# Single replacements in a nanobody designed against a DUF1858 domain-containing protein

## Starting design and its pose

The starting design was a 117-residue nanobody (VHH), modelled against a mostly helical surface of a DUF1858 domain-containing protein. All structures and binding outcomes described here were computed, and none was measured. Numbering runs sequentially along each chain and follows no antibody scheme.

Target sequence: MKEVDLKKSVHDLTETYPELIGILKELGFLGVANGVMRNTVGRVTTIPQGAQKMGKDLGEVIKILEASGFQIKP

Starting nanobody: QLQLVESGGGLVQAGGSLRLSCTASGSADYGGWFRQGPGKEREFVASIDLDLGSTYYVDSVKGRFTISRDNAKNTLYLQMNSLKSEDTAVYYCAAGGGWRGLPYEHWGKGTRVTVSS

Predicted complex (target, then binder):
């Protein structure tokens, strides 16, 4: 079972599920494809925090993650 | 273009402390400290979300170093305690605009920290 805990950092989530890199990039997290970004900024950012900074609707992000086979842990 | 100026480096005995400052000419979303030791590649030390204050540290500095900010002064700090000889490096502050671009677009020129044994 694939689970996205929204309290975890982008770094930890993409280490656990590398396919999230592509999904998050398509959602507008363009820097997530950069390994330096994931290992630095990604360690202090959660998906909700990144979405807020980019002006992305978190509900839409969650829908896409669910459609990709992830369960969401708020 | 965002300008970053580090200060606070110097010579210190092992076990000692130093506080590095990095003053920015404007705001950014994320800040960080990097270092480059003699004969080594530049390495990540710590990062901070400048809005929310969330921090991360590499294992080698956890419990000894503290990254912080004063957004009213556009200033990033690194408090370094219990310094070891392996902490000897040029320390660089960095700042950037988040997930839409490069991770750290702006860099200071660095400040040298030398830890004597």

Binder W99 lay among target V10, F29, G31, V32, M37, V41, G42 and T45, its backbone hydrogen-bonded to those of target L30 and G31. In the same binder loop, R100 hydrogen-bonded to the backbone of target M54, P103 rested against target N34, V36 and M37, and Y104 covered target T40 and V41.

Elsewhere on the binder, Y30 contacted target V41, V44 and K53 and hydrogen-bonded to target T45. Target T40 met the ring of binder F44 and formed a hydrogen bond through its backbone with binder S47. Binder D49 and D51 both formed salt bridges with target K53, while binder L52 touched target Q49 and binder Y56 engaged target R43.

Each mutant carried one binder replacement and was compared with the working design, meaning the best sequence up to that point.

## Y56I

Y56I decreased predicted affinity and was not kept. The tyrosine had lain against target R43 and hydrogen-bonded to it. The mutant could not be placed reliably on the target, so its contacts were unknown. Isoleucine offers an arginine neither a flat ring nor a hydroxyl, which may account for the decrease.

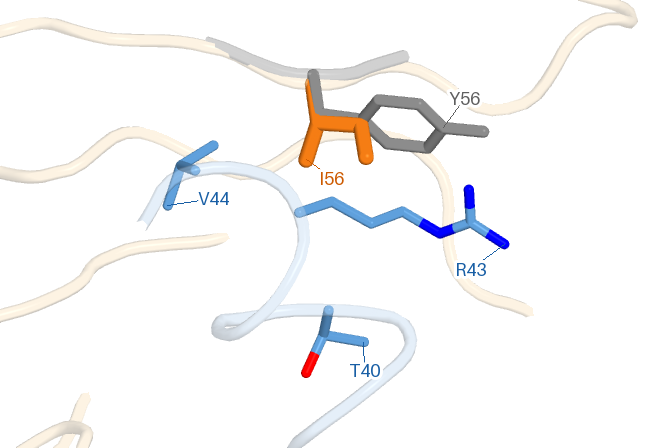
Y56I laid onto the earlier design's pose, with the old side chain in gray, the new one in orange, and target T40, R43 and V44 in blue. These views use one predicted model apiece and draw its polar contacts as dashes; the discussion ignores those that don't recur across predictions.

## S47T

With S47T, predicted affinity increased, and the mutant became the working design. The serine's hydrogen bond to the backbone of target T40 gave way to contact between the threonine and target V44. Binder W99 also gained contact with target M54. Threonine adds one methyl group, and the result suggested that nonpolar contact with the valine was worth more here than the hydrogen bond.

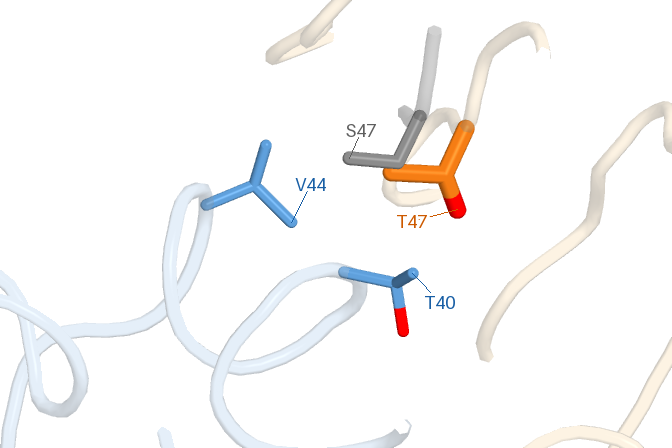
Binder S47T with target T40 and V44.

## Y56L

Y56L lowered predicted affinity, so the tyrosine stayed. Leucine still reached target R43 and also touched target T40, but the hydrogen bond to the arginine was gone. Binder Y30 and T47 both lost contact with target V44, although binder R100 gained a hydrogen bond to the backbone of target K53. Taken with Y56I, this implied that aliphatic bulk was a poor substitute for a polar aromatic side chain beside the arginine.

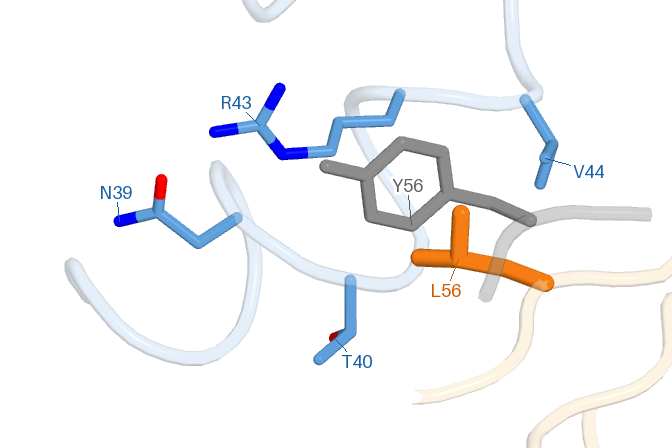
The Y56L replacement beside target N39, T40, R43 and V44.

## T55R

T55R left predicted affinity about the same and was not carried forward. Threonine and arginine each only grazed target V44. The position appeared too peripheral for the added length and positive charge to matter.

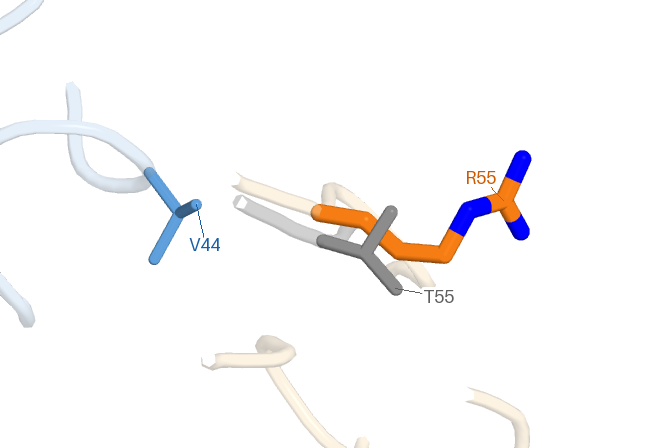
Binder T55R with target V44.

## Y30I

For Y30I, predicted affinity decreased, and the working design was unchanged. The tyrosine had spanned target V41, V44 and K53 while hydrogen-bonding to target T45. No dependable binding geometry emerged for the mutant. One possible reading was that the shorter, branched isoleucine could not cover the surface that the ring had.

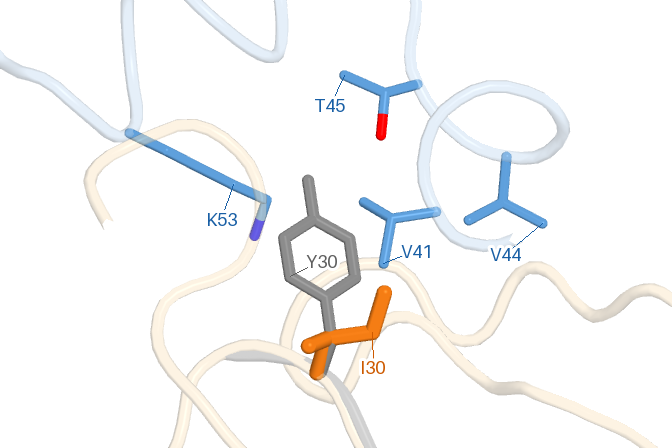
Y30I superimposed on the earlier design's pose, with target V41, V44, T45 and K53.

## R100A

R100A had little effect on predicted affinity, and arginine was retained. In the working design, the arginine lay against target M54 and hydrogen-bonded to its backbone, whereas alanine made only glancing contact with target G28, L30 and M54. The arginine's interactions therefore seemed to bring little net benefit, perhaps because ordering a long, charged side chain has its own cost.

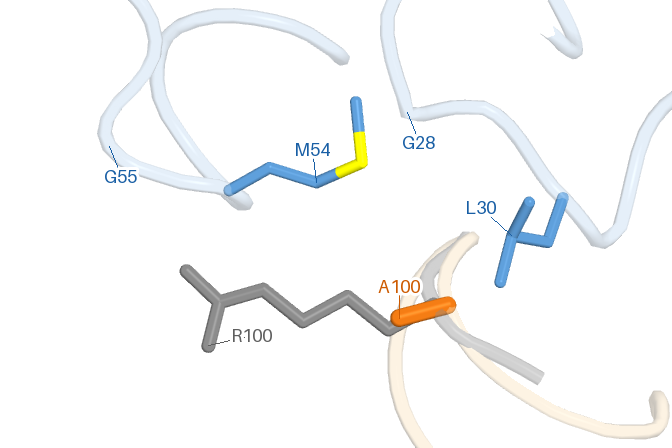
The R100A replacement near target G28, L30, M54 and G55.

## L52I

Predicted affinity was essentially unchanged by L52I, which was not adopted. Both isomers rested against target Q49. This contact apparently did not depend on where the side chain branched.

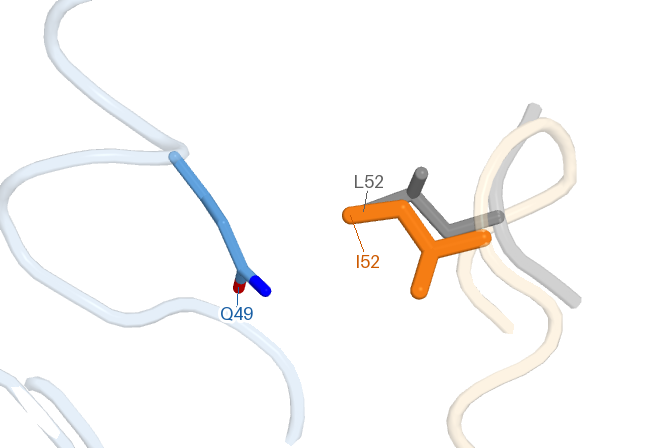
Binder L52I beside target Q49.

## Y104F

The Y104F mutant roughly matched the working design in predicted affinity and did not replace it. Phenylalanine covered target T40 and V41 as tyrosine had. In this background the ring seemed sufficient, with the hydroxyl adding little.

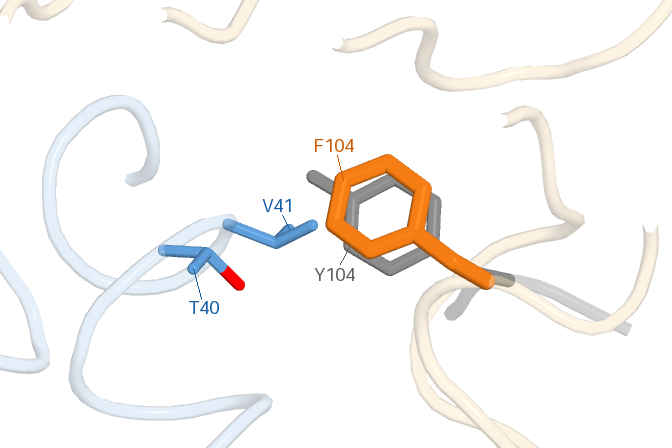
Binder Y104F with target T40 and V41.

## Y30F

After Y30F, predicted affinity held about steady, and tyrosine was kept. Phenylalanine preserved the contacts with target V41, V44 and K53. It could not hydrogen-bond to target T45, but binder W99 formed a hydrogen bond to that residue instead. Set beside Y30I, this pointed to the aromatic ring as the important feature of binder position 30.

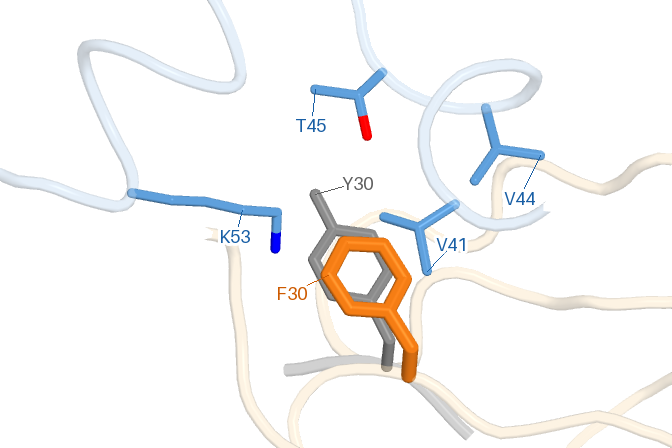
The Y30F replacement among target V41, V44, T45 and K53.

## G96V

G96V increased predicted affinity and joined S47T in the working design. Glycine had made no consistent contact with the target, whereas valine reached target M37 and V41. Binder Y104 also changed partners, giving up target V41 while gaining contact with target V36 and a hydrogen bond to target T40. The new side chain probably filled vacant space over a nonpolar patch, though the altered tyrosine contacts may have contributed.

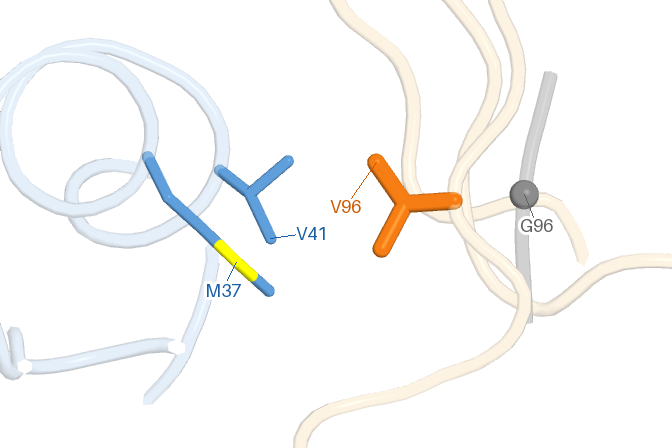
Binder G96V with target M37 and V41.

## R100F

R100F brought a decrease in predicted affinity and was set aside. Phenylalanine stayed against target M54 without the arginine's hydrogen bond to its backbone, and binder T47 gained contact with target T40. The missing bond was an unlikely explanation by itself, because alanine had also lacked it, at no evident cost, in the earlier background. A rigid, bulky ring may have suited the site poorly, but the contacts did not show why.

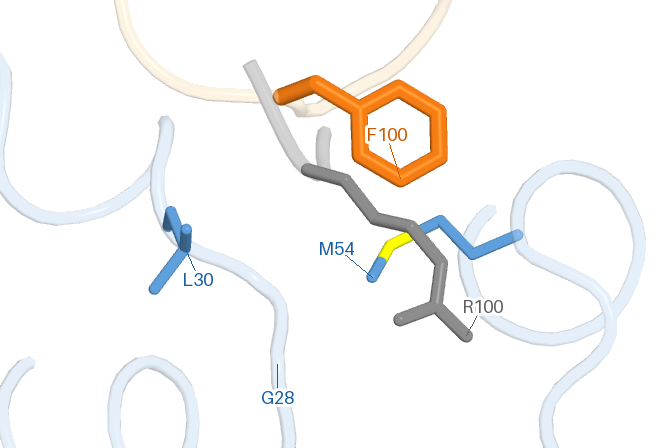
The R100F replacement near target G28, L30 and M54.

## V96Q

Predicted affinity increased with V96Q, and the working design became S47T+G96Q relative to the start. Valine had contacted target M37 and V41, whereas glutamine in this model contacted only the methionine. No new hydrogen bond appeared, and the contacts did not explain the gain. Both residues outperformed glycine, suggesting that the position benefited from a side chain that reached target M37 without having to be wholly nonpolar.

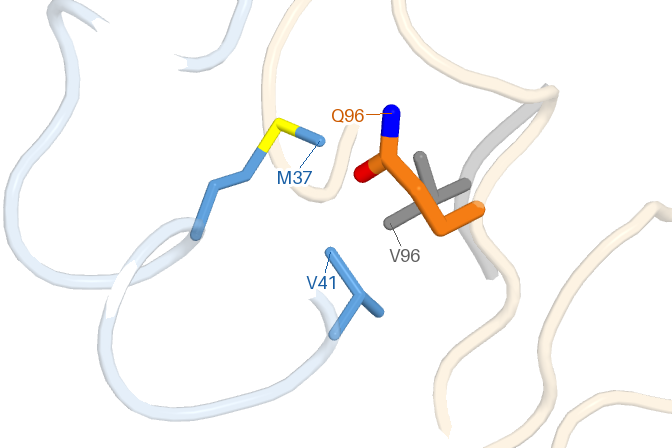
Binder V96Q beside target M37 and V41.

## P103G

P103G raised predicted affinity and was carried forward. Proline had rested on target N34 and M37, which glycine scarcely reached. The gains appeared at neighbouring binder residues: G101 formed a backbone-to-backbone hydrogen bond with target G31, L102 met target L30, and W99 hydrogen-bonded to target T45. Exchanging a constrained residue for a flexible one plausibly let the loop settle more closely onto the target.

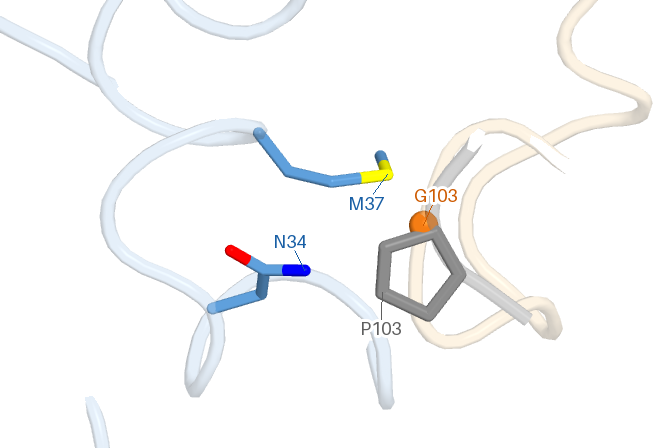
Binder P103G with target N34 and M37.

## G103M

G103M caused a large decrease in predicted affinity, so glycine remained. Like glycine, methionine only brushed target N34 and M37. Binder Y104 gained contact with target M37, while binder Q96 lost the contact it had by then made with target V41. These modest shifts did not account for the size of the effect. Because glycine outranked both proline and methionine, the loop may have needed a backbone shape most accessible without a side chain.

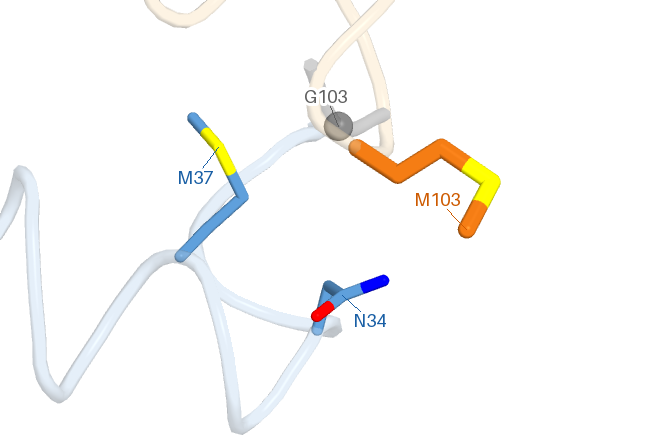
The G103M replacement beside target N34 and M37.

## T47S

With T47S, which restored the starting residue, predicted affinity decreased sharply, and threonine was retained. Serine recovered the hydrogen bond to the backbone of target T40 but gave up target V44. Binder S54 also lost target V44, binder Q96 lost target V41, and binder W99 lost its hydrogen bond to target T45. The comparison thus favored threonine in both backgrounds, and the wider losses suggested that its methyl group helped seat other parts of the interface.

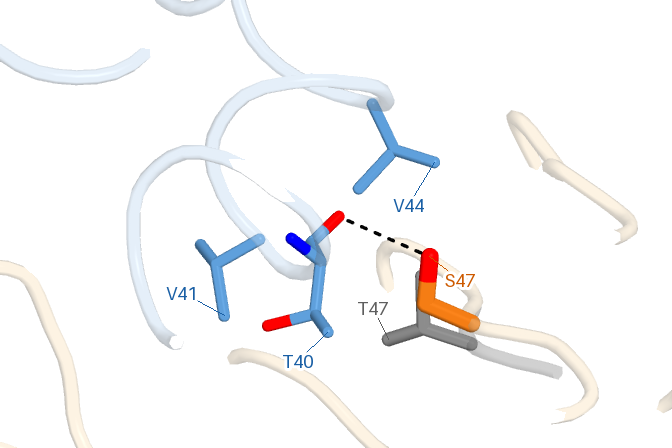
Binder T47S with target T40, V41 and V44.

## Y104V

Y104V decreased predicted affinity and was not adopted. In the working design, the tyrosine covered target V36, T40 and V41 and hydrogen-bonded to the threonine. Valine maintained no contact with the target, and the hydrogen bond between binder W99 and target T45 also disappeared. Since phenylalanine had been tolerated earlier, valine was probably too short to reach the helix.

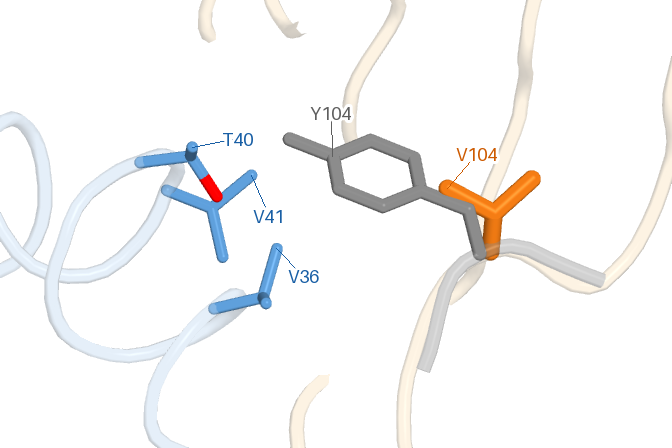
The Y104V replacement near target V36, T40 and V41.

## S47T+G96Q+P103G

The best design of the series was S47T+G96Q+P103G. Its predicted affinity was far higher than that of the start, and its interface was modelled with confidence.

Final nanobody: QLQLVESGGGLVQAGGSLRLSCTASGSADYGGWFRQGPGKEREFVATIDLDLGSTYYVDSVKGRFTISRDNAKNTLYLQMNSLKSEDTAVYYCAAQGGWRGLGYEHWGKGTRVTVSS

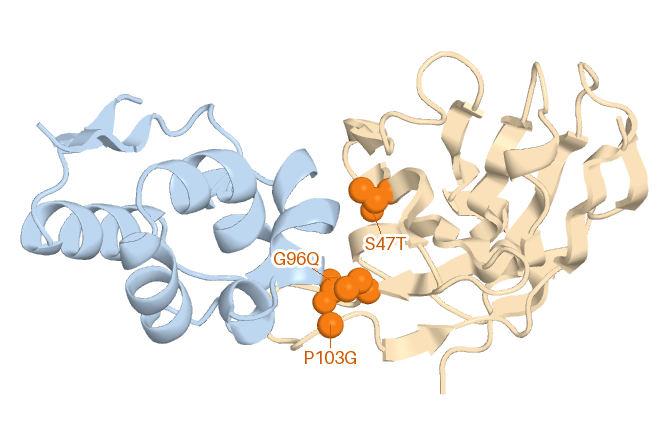
The whole final complex, with the target in pale blue, the binder in pale orange, and side chains that differ from the start as orange spheres.

## What the predictions favored against this target

The predictions favored a binder that closely covered the nonpolar surface formed by target M37, V41 and V44. Binder W99 lay at the centre of the interface, with backbone hydrogen bonds to target L30 and G31, while binder D49 and D51 paired with target K53. These binder residues were never replaced, so their importance was inferred from contacts alone.

Around them, the preferred binder residues were threonine at 47, against target V44, and glutamine at 96, over target M37 and V41, where valine ranked between glutamine and glycine. Glycine was preferred at binder position 103, apparently for the fit it allowed its neighbours. Binder positions 30 and 104 favored an aromatic ring, with or without the hydroxyl, and position 56 favored tyrosine beside target R43. The binder tolerated L52I, T55R and R100A without benefit.

The predictions argued against the aliphatic replacements tried at binder positions 30, 56 and 104, and against phenylalanine at 100 or proline at 103. The largest predicted losses came from serine at 47 and methionine at 103.